Antibody variants against the VPS28 C-terminal domain

The target is the C-terminal domain of vacuolar protein sorting-associated protein 28 (VPS28) from Dictyostelium discoideum, a subunit of the ESCRT-I sorting complex. The site is a largely helical surface, and the binder is an antibody Fv.

Target sequence: AMAKNVAEAVQLFITTMDSIRLKLVSVDGIYPLLSDLMESLNKNQWLGPTFEGKEKIKNWISILNQMKATDELDDDQSRQLLFDLDNSYNIFYKAIK

Starting design: VH: EVQLVQSGAEVKKPGASVKVSCKASGYTFTNYAMHWVRQAPGQGLEWIGYISLALGIITYRRKFQGRVTMTADTSTSTVYMELSSLRSEDTAVYYCARELPDSLGFFFAYWGQGTLVTVSS VL: DVQVTQSPSSLSASVGDRVTITCRSSQSLEDSRIKNGFSWYLHKPGKAPQLLIYEVSKRASGVPDRFSGSGSGTDFTLTISSLQPEDFATYYCQQTYSGPTTFGQGTKVEIK

A model of the two together, with the target as the first chain:
Amino acid sequence: AMAKNVAEAVQLFITTMDSIRLKLVSVDGIYPLLSDLMESLNKNQWLGPTFEGKEKIKNWISILNQMKATDELDDDQSRQLLFDLDNSYNIFYKAIK
Amino acid sequence: EVQLVQSGAEVKKPGASVKVSCKASGYTFTNYAMHWVRQAPGQGLEWIGYISLALGIITYRRKFQGRVTMTADTSTSTVYMELSSLRSEDTAVYYCARELPDSLGFFFAYWGQGTLVTVSS
Amino acid sequence: DVQVTQSPSSLSASVGDRVTITCRSSQSLEDSRIKNGFSWYLHKPGKAPQLLIYEVSKRASGVPDRFSGSGSGTDFTLTISSLQPEDFATYYCQQTYSGPTTFGQGTKVEIK
């Protein structure tokens, strides 16, 4: 239960950050990964109600939802998203007992 | 607890501008987007746009682009919405609203008390 | 933009009645990136709107279980299983599936 949920979230963090590093940054490609990551983080209830990392991920999802499916993140957006994901991942990792 | 407190009612003439404030408390101000929604007399609710404080990004509904400006002051935890070139159809109660944190999409769980803006000659 | 249309515009009902309000979207929402982007609000004069239902069927905090939501595609429904005196209000639906979020025009529920 908890171990499986943690492993899922780690896999989604890494996959999403790697996609951005490889410049696979179309809305079509990134949105499902962020949506799955958010859903996975919600399953990890041990994080508590105010896990700061989820809030930034939701903000990115909201931005992407206003974009066309074929739009791509530009370099500045990609760099910022990667930075936010890395920070969220570090917070998540440090919270694991 | 989350609270959103808005500035008071305004009466404006056509062609003027109005700036409505929304002071937030009870949460980490910079982590959440702030939305603006209005309701004209006898009409339904109309979304105007939002400001993402975490990312410094602003999205306006297309019909308001060119007339609306949203800004924030993090030192006072206050968001502002300014609407210019006012017309009588801009008469409405203007609300600020914040989304639910864990859901995708814009589900507005927290609302300011509303600010009546009246545009009349 | 996606428009949503509520039905009926108004209704009168007695305490204890079952009340149903529907919303229809101008296009099918089944392929939207957001999967459960529908909600319902209660609005009383002089007060801010109150979120009742989000993600199609989830009740917001503090909302009694007489309120329920359902729907998919183009058709969405709010049901009040046993109308109470405090339920006199105008109800709005909202889609947040696609593009700018949009609201229905409202349904006024009057107690007989």
């Amino acid at each position: 239960a908890m171990a499986k949920n943690v492993a899922e979230a780690v896999q989604l963090f890494i996959t999403t950050m790697d996609s951005i590093r490889l410049k696979l940054v179309s809305v079509d490609g990134i949105y499902p990964l962020l949506s799955d990551l958010m859903e996975s983080l919600n399953k990890n209830q041990w994080l508590g109600p105010t896990f700061e990392g989820k809030e930034k991920i939701k903000n990115w999802i909201s931005i992407l939802n206003q974009m066309k499916a074929t739009d791509e993140l530009d370099d500045d957006q990609s760099r910022q998203l990667l930075f936010d994901l890395d920070n969220s991942y570090n917070i998540f990792y440090k919270a694991i007992k | 607890e989350v609270q959103l407190v808005q500035s008071g009612a305004e009466v404006k003439k056509p062609g003027a501008s109005v700036k409505v404030s929304c002071k937030a408390s009870g949460y980490t101000f910079t982590n959440y987007a702030m939305h603006w929604v209005r309701q004209a007399p006898g009409q339904g609710l109309e979304w105007i746009g939002y400001i993402s404080l975490a990312l410094g990004i602003i999205t306006y509904r297309r019909k308001f682009q060119g007339r609306v400006t949203m800004t924030a002051d993090t030192s006072t935890s206050t968001v502002y919405m300014e609407l210019s070139s006012l017309r009588s159809e801009d008469t409405a109660v203007y609300y600020c609203a914040r989304e639910l944190p864990d859901s995708l999409g814009f589900f507005f769980a927290y609302w300011g008390q509303g600010t009546l803006v009246t545009v009349s000659s | 933009d996606v428009q949503v249309t509520q039905s009926p515009s108004s209704l009168s009902a007695s305490v204890g009645d079952r009340v149903t309000i529907t919303c229809r979207s101008s296009q099918s929402l089944e392929d939207s990136r957001i999967k459960n982007g529908f909600s319902w609000y209660l609005h009383k004069p002089g007060k801010a709107p109150q979120l009742l239902i989000y993600e199609v069927s989830k009740r917001a905090s503090g909302v009694p279980d007489r309120f329920s939501g359902s729907g998919s595609g183009t058709d969405f429904t709010l049901t009040i299983s046993s109308l109470q005196p405090e339920d006199f209000a105008t109800y709005y639906c909202q889609q947040t599936y696609s593009g700018p979020t949009t609201f229905g025009q409202g349904t006024k529920v009057e107690i007989k």

Binder residues are marked VH or VL and numbered sequentially along each chain, while unmarked residues belong to the target. At the start, VH lies mainly along the helix from K54 to I63, and VL reaches Y31 and N65. All structures and binding effects here are computed rather than measured, and may not hold in an experiment. Each mutant is made from, and compared with, the current lead, initially the starting design.

1. VL I34V shortens a CDR-L1 side chain that rests against N65. Predicted binding is about the same, and the starting design remains the lead. Valine gives up the N65 contact, while its backbone forms a hydrogen bond to Y31. Contacts elsewhere are both gained and lost, so the extra carbon of isoleucine seems to matter little.

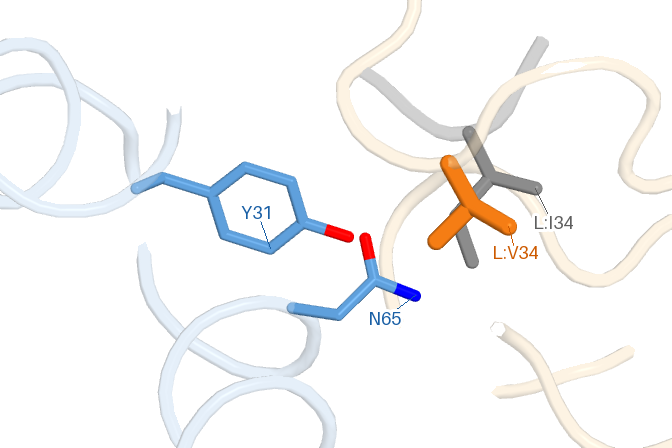
VL I34V beside Y31 and N65, with the old side chain in gray, the new one in orange and target residues in blue. These views use one predicted model apiece and draw its polar contacts as dashes; the description keeps to bonds found in a majority of the models.

2. VH L55I/G105A/F106I alters a CDR-H2 leucine lying on N59, W60 and I63, a CDR-H3 glycine whose backbone bonds to K58, and the adjacent phenylalanine on S62. Predicted binding is much stronger, and this mutant becomes the lead. VH I55 and VH A105 keep the same partners. VH I106 now spans S62, N65 and Q66 and adds a backbone hydrogen bond to N65, while VH W47 and VH Y50 gain packing nearby. Removing the bulky ring may let the antibody settle closer to the helix, but the three changes cannot be credited separately.

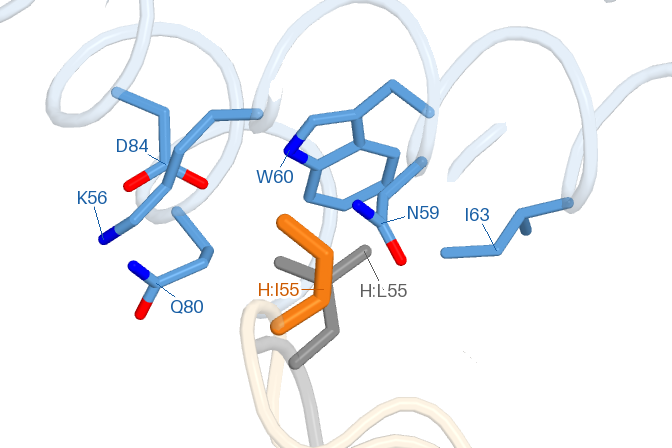
VH L55I with target residues K56, N59, W60, I63, Q80 and D84.

3. VH L104I is combined with VL T96D/P100E. In CDR-H3, VH L104 lies against M38 and E39 and bonds through its backbone to Y31. In CDR-L3, the backbone of VL T96 bonds to N65, and VL P100 grazes Q66. The combination has much weaker predicted binding and is dropped. No reliable bound arrangement emerges, so contacts cannot explain the loss. Two new acids close together at the interface could be costly to shield from water.

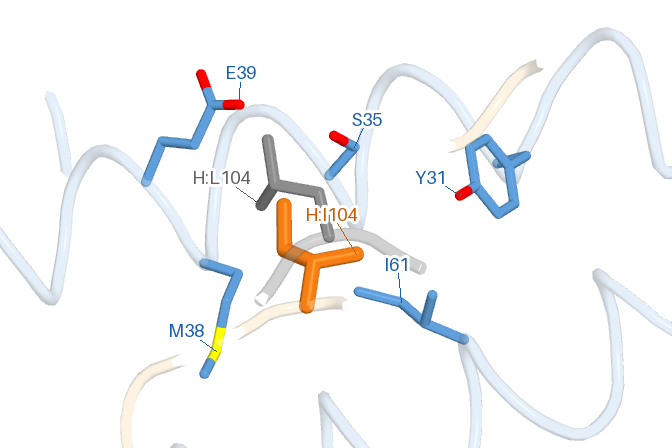
VH L104I among Y31, S35, M38, E39 and I61.

4. VH L100Y puts an aromatic ring at a CDR-H3 position that only brushes K58. Predicted binding is far weaker, so leucine stays. The antibody can no longer be placed on the target with any certainty. Since the leucine makes so little direct contact, it may support the shape of the loop in a space that tyrosine does not fit.

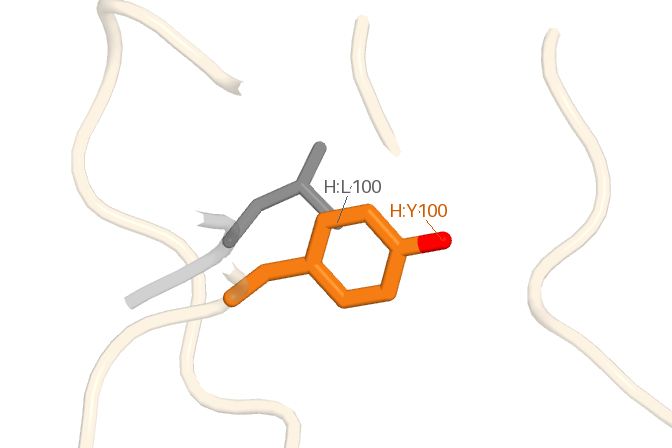
VH L100Y, with no target residue close enough to be drawn.

5. VH N31H comes with VL T96H/T101Q. VH N31, in CDR-H1, hydrogen-bonds to E55 and, through its backbone, to N59. The backbones of VL T96 and VL T101 bond to N65 and Q66 respectively. The result is much weaker predicted binding, and the lead stands. VH H31 bonds to both E52 and E55 but lets go of N59, and neither new VL residue keeps a steady contact. Losing the CDR-L3 hold on the end of the helix is a plausible cause, although no change is isolated.

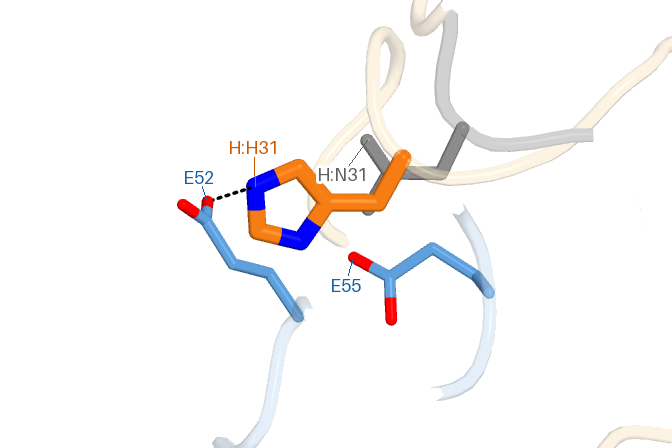
VH N31H next to E52 and E55.

6. VH Y50H replaces a CDR-H2 tyrosine that sits against S62 and I63 and hydrogen-bonds to the I63 backbone. Predicted binding is stronger, and histidine is carried forward. It keeps both packing contacts without the hydrogen bond, while VL R33 gains a bond to the M67 backbone. The smaller ring probably fits more comfortably against the helix, enough to outweigh the lost bond.

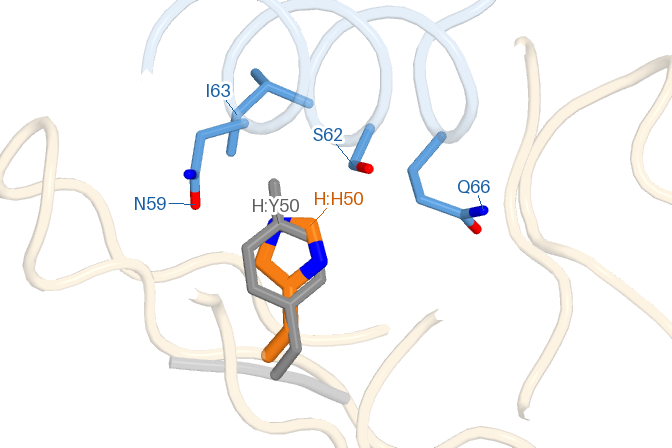
VH Y50H with N59, S62, I63 and Q66.

7. VH Y32E is paired with VL K35Q/S98N. VH Y32 leans on E55, VL K35 forms salt bridges with D36 and E39, and VL S98 just reaches N65. There is little change in predicted binding, and none of the three is kept. VH E32 sits near the like-charged E55, VL Q35 has no stable partner, and VL N98 skims N65 and the loop from M67 to A69. The salt bridges may be worth little, as is common for exposed ones, or new contacts from VH N31 and VL R33 may compensate.

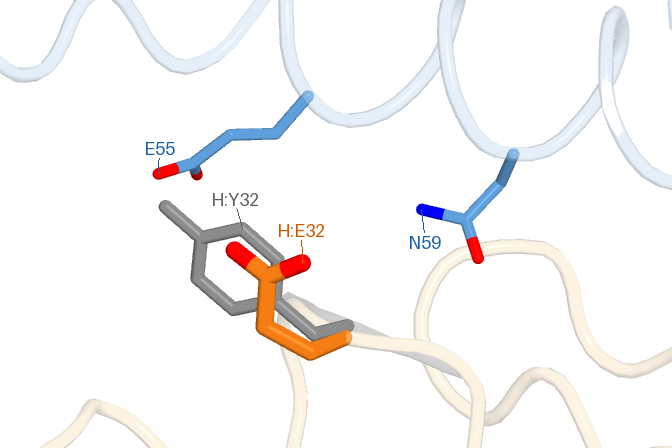
VH Y32E near E55 and N59.

8. VH S52Y/S103D/A105S changes three hydrogen-bonding residues. VH S52 bonds to N59, VH S103 holds K58 by side chain and backbone, and VH A105 holds K58 by backbone. Binding is predicted to be far weaker, and the lead is retained. There is no dependable model of the complex to inspect. Tyrosine may be too large for the space beside N59, or the CDR-H3 changes may disturb the bonds around K58, even though aspartate complements its charge.

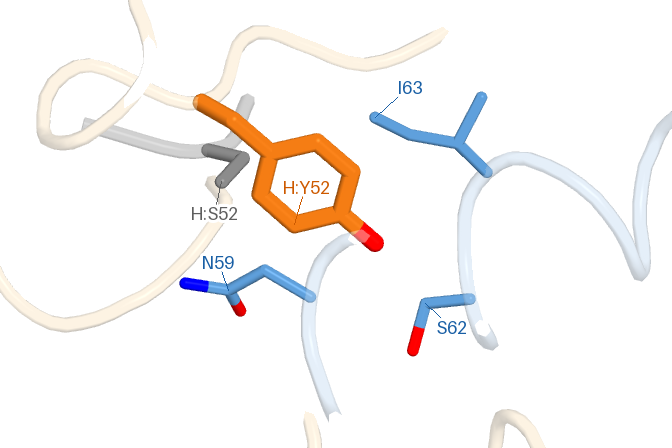
VH S52Y with N59, S62 and I63.

9. VH N31K/Y32T/A33L rewrites three consecutive CDR-H1 residues. VH N31 and VH Y32 rest on E55, and the backbones of VH N31 and VH A33 bond to N59. With stronger predicted binding, this mutant takes over as the lead. VH K31 keeps the earlier contacts and adds a salt bridge to E52, VH T32 makes only slight contact with N59, and VH L33 lays its side chain against N59. A positive charge suits the acidic E52 and E55, and leucine offers more surface than alanine, so both may contribute.

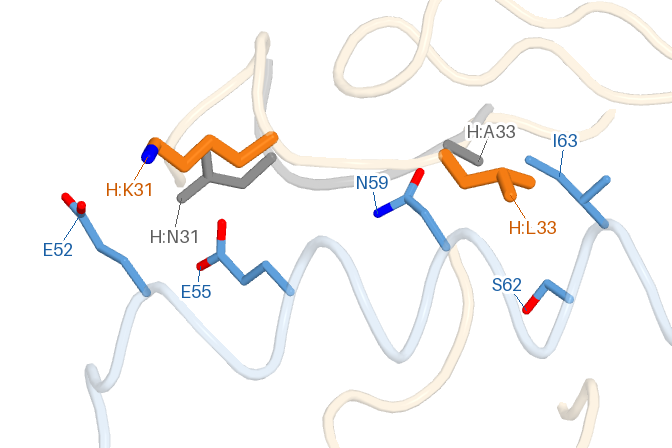
VH N31K/A33L with E52, E55, N59, S62 and I63.

10. VH I55W greatly enlarges the side chain that covers N59, W60 and I63. Predicted binding is much weaker, and isoleucine is kept. Tryptophan leaves that patch for Q80, F83 and D84, and the hydrogen bond from VH S52 to N59 disappears. The ring appears too large for the original site, and its new contacts seem a poor substitute.

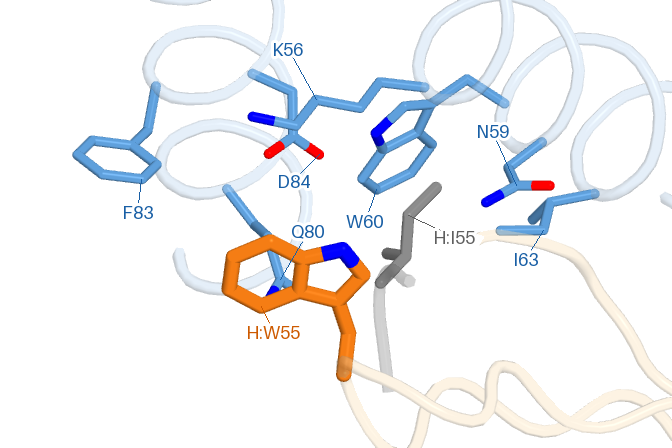
VH I55W with K56, N59, W60, I63, Q80, F83 and D84.

11. VH L33G joins VL I34G/P100E. VH L33 contacts N59, VL I34 lies against Y31 and N65, and VL P100 is at the fringe of Q66. This mutant is set aside, with far weaker predicted binding. Its placement on the target is too uncertain to show why. Two glycines remove packing and may loosen their loops. VL P100E also appears in mutant 3, which casts suspicion on losing the rigid proline or adding an acid there.

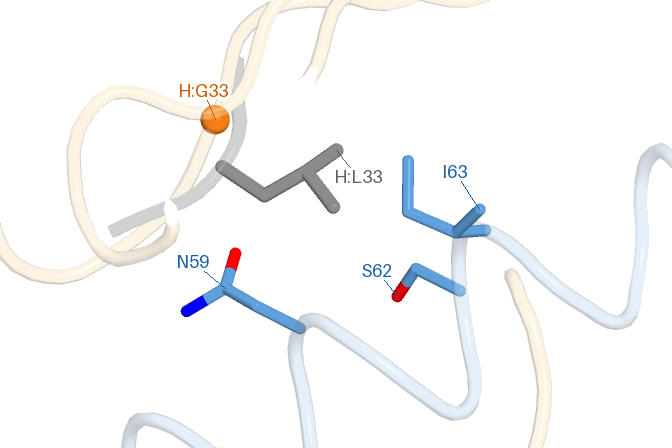
VH L33G beside N59, S62 and I63.

12. VL S98N, now on its own, changes a CDR-L3 serine in marginal contact with N65. Predicted binding hardly moves, and serine stays. The asparagine finds no lasting partner on the target. Together with mutant 7, this suggests a peripheral position where either small polar residue serves.

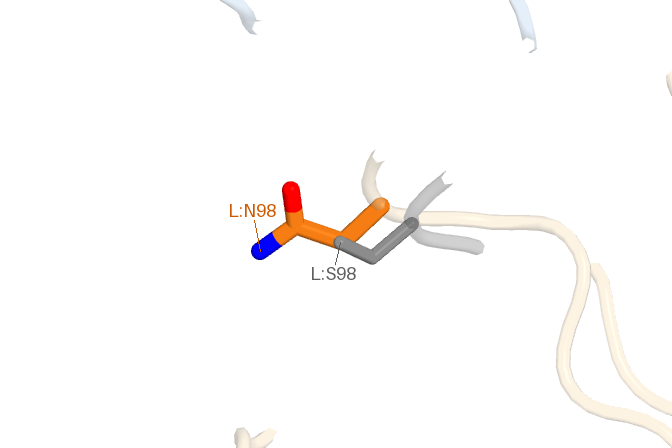
VL S98N, with no target residue near enough to be shown.

13. VH H50V exchanges the ring resting on I63 for a short branched side chain. Predicted binding is weaker, so the lead keeps histidine. Valine scarcely reaches I63, VH I55 loses its own I63 contact, and the backbone bond from VH K31 to N59 is gone. With tyrosine also less favorable than histidine, this position seems to suit an intermediate size, though histidine's polarity could matter too.

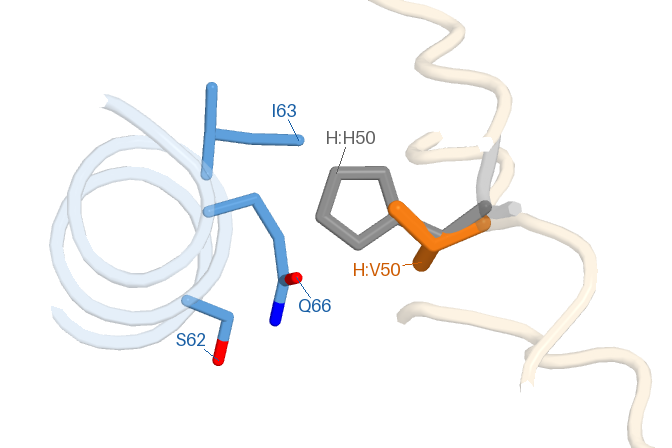
VH H50V with S62, I63 and Q66.

14. VL T96D places an acid where threonine bonds to N65 through both side chain and backbone. The mutant is level with the current lead in predicted binding and is not adopted. Aspartate hydrogen-bonds to N65 and Q66, apparently replacing what threonine supplies. This change alone is therefore unlikely to explain mutant 3, although the surrounding sequence now differs.

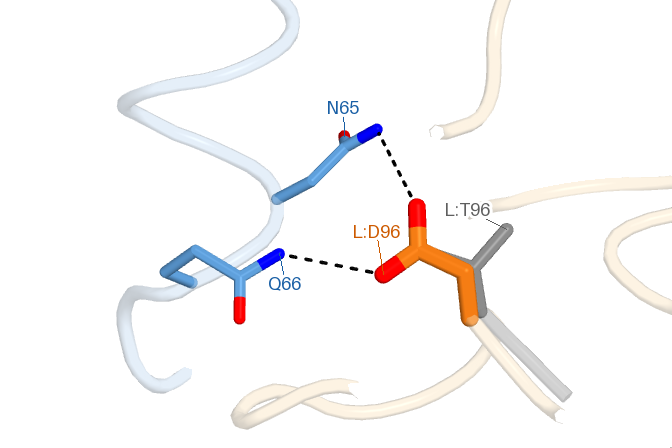
VL T96D beside N65 and Q66.

15. VL I34G removes the side chain lying against Y31 and N65. Predicted binding is essentially unchanged, and the lead stays as it is. Glycine retains only a trace of contact with Y31, and several VH contacts shift. As with valine in mutant 1, the packing here appears dispensable. That points to VH L33G, VL P100E or the combination as the difficulty in mutant 11.

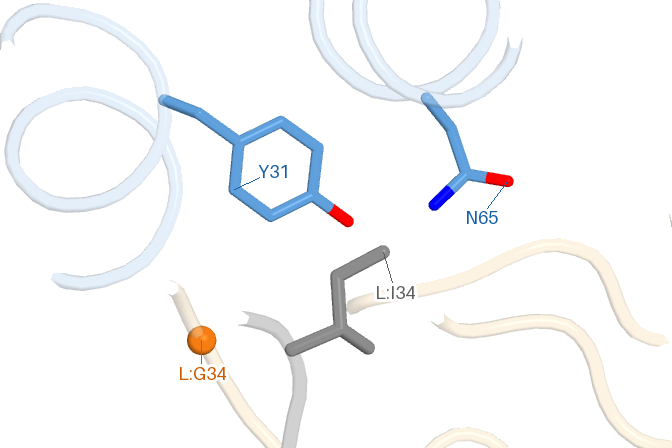
VL I34G next to Y31 and N65.

16. VH L33N swaps the leucine against N59 for a polar residue of similar size. The change gives weaker predicted binding and is not kept. Asparagine still touches N59 and adds a hydrogen bond to it, but VH K31 loses both its E52 salt bridge and its backbone bond to N59. Leucine may help hold CDR-H1 where the lysine can reach its partners, a role the new bond does not seem to replace.

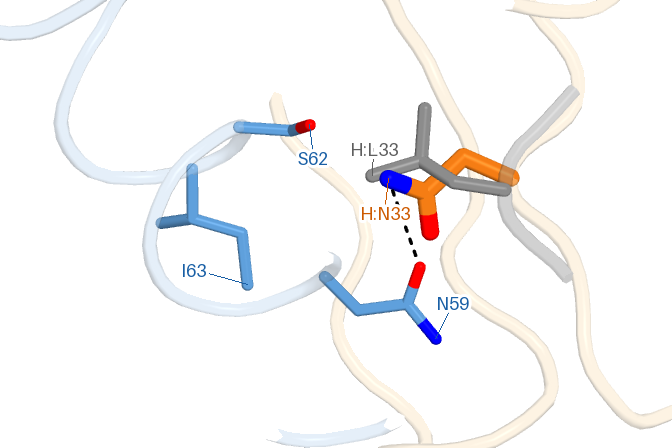
VH L33N with N59, S62 and I63.

17. VH L104I, this time alone, moves the branch point of the side chain on M38 and E39, at a position whose backbone bonds to Y31. Predicted binding is stronger, and the mutant becomes the lead. Isoleucine keeps the same partners, so the local contacts do not explain the gain. Elsewhere, VH K31 adds a salt bridge to E55 and VH L33 reaches S62, perhaps through a small shift in how the antibody sits. This leaves VL P100E as the main suspect in mutant 3, though it is never tested alone.

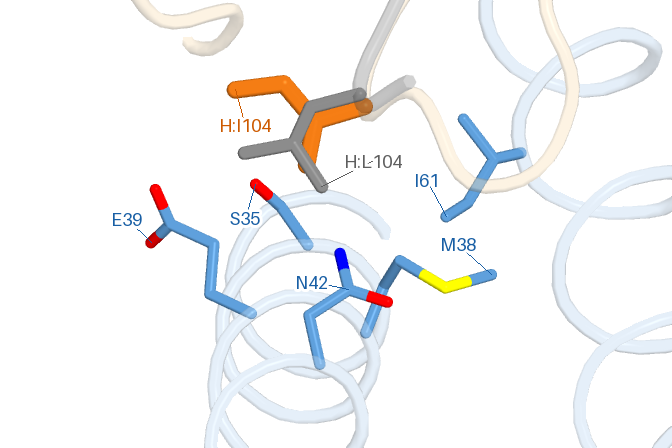
VH L104I with S35, M38, E39, N42 and I61.

The best design overall is mutant 17, with much stronger predicted binding than the start. It carries VH N31K/Y32T/A33L/Y50H/L55I/L104I/G105A/F106I and an unchanged VL.

Final design: VH: EVQLVQSGAEVKKPGASVKVSCKASGYTFTKTLMHWVRQAPGQGLEWIGHISLAIGIITYRRKFQGRVTMTADTSTSTVYMELSSLRSEDTAVYYCARELPDSIAIFFAYWGQGTLVTVSS VL: DVQVTQSPSSLSASVGDRVTITCRSSQSLEDSRIKNGFSWYLHKPGKAPQLLIYEVSKRASGVPDRFSGSGSGTDFTLTISSLQPEDFATYYCQQTYSGPTTFGQGTKVEIK

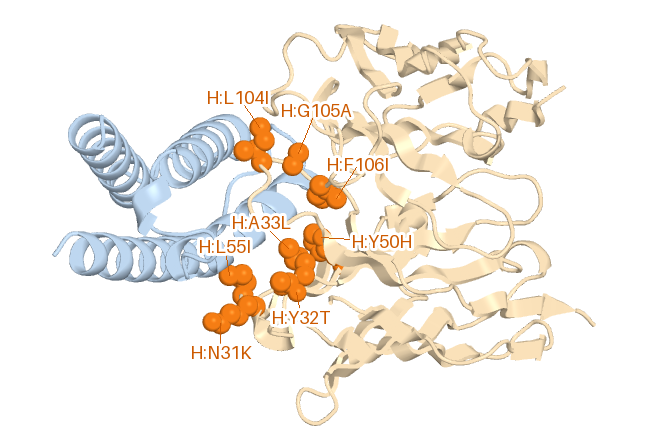
The whole final complex, with the target in pale blue, the binder in pale orange and side chains that differ from the start as orange spheres.

The predictions favor a binder that follows the target helix from E52 to Q66, matching charges at one end and packing closely along the rest. At the charged end, VH K31 pairs with E52 and E55, VH D102 with K54, and VH E99 with K58, which also bonds to VH S103 and the backbone of VH A105. Farther along, medium-sized side chains are favored: VH L33 on N59 and S62, VH H50 on I63, VH I55 and VH I57 over W60 and I63, and VH I106 across S62, N65 and Q66. The small VH S52 bonds to N59, and VH I104 covers M38 and E39 on the neighboring helix. Single changes support the choices at VH 33, 50, 55 and 104, while the others rest on grouped changes or modelled contacts.

In VL, the favored arrangement keeps the CDR-L3 hydrogen bonds to N65 and Q66, with threonine or aspartate at VL 96 and threonine at VL 101. VL R33 lies over V27, D28 and Y31, while VL 34 and VL 98 tolerate the single changes tried.

The predictions argue against tryptophan at VH 55, tyrosine at VH 100, tyrosine or valine at VH 50, and asparagine at VH 33. With less certainty, since these come only in combinations, they also discourage a bulky residue at VH 52, glycine at VH 33, VL T96H/T101Q and VL P100E. On this surface, they tend to favor a side chain that fits and preserves its neighbors' contacts over one that simply adds bulk or another hydrogen bond.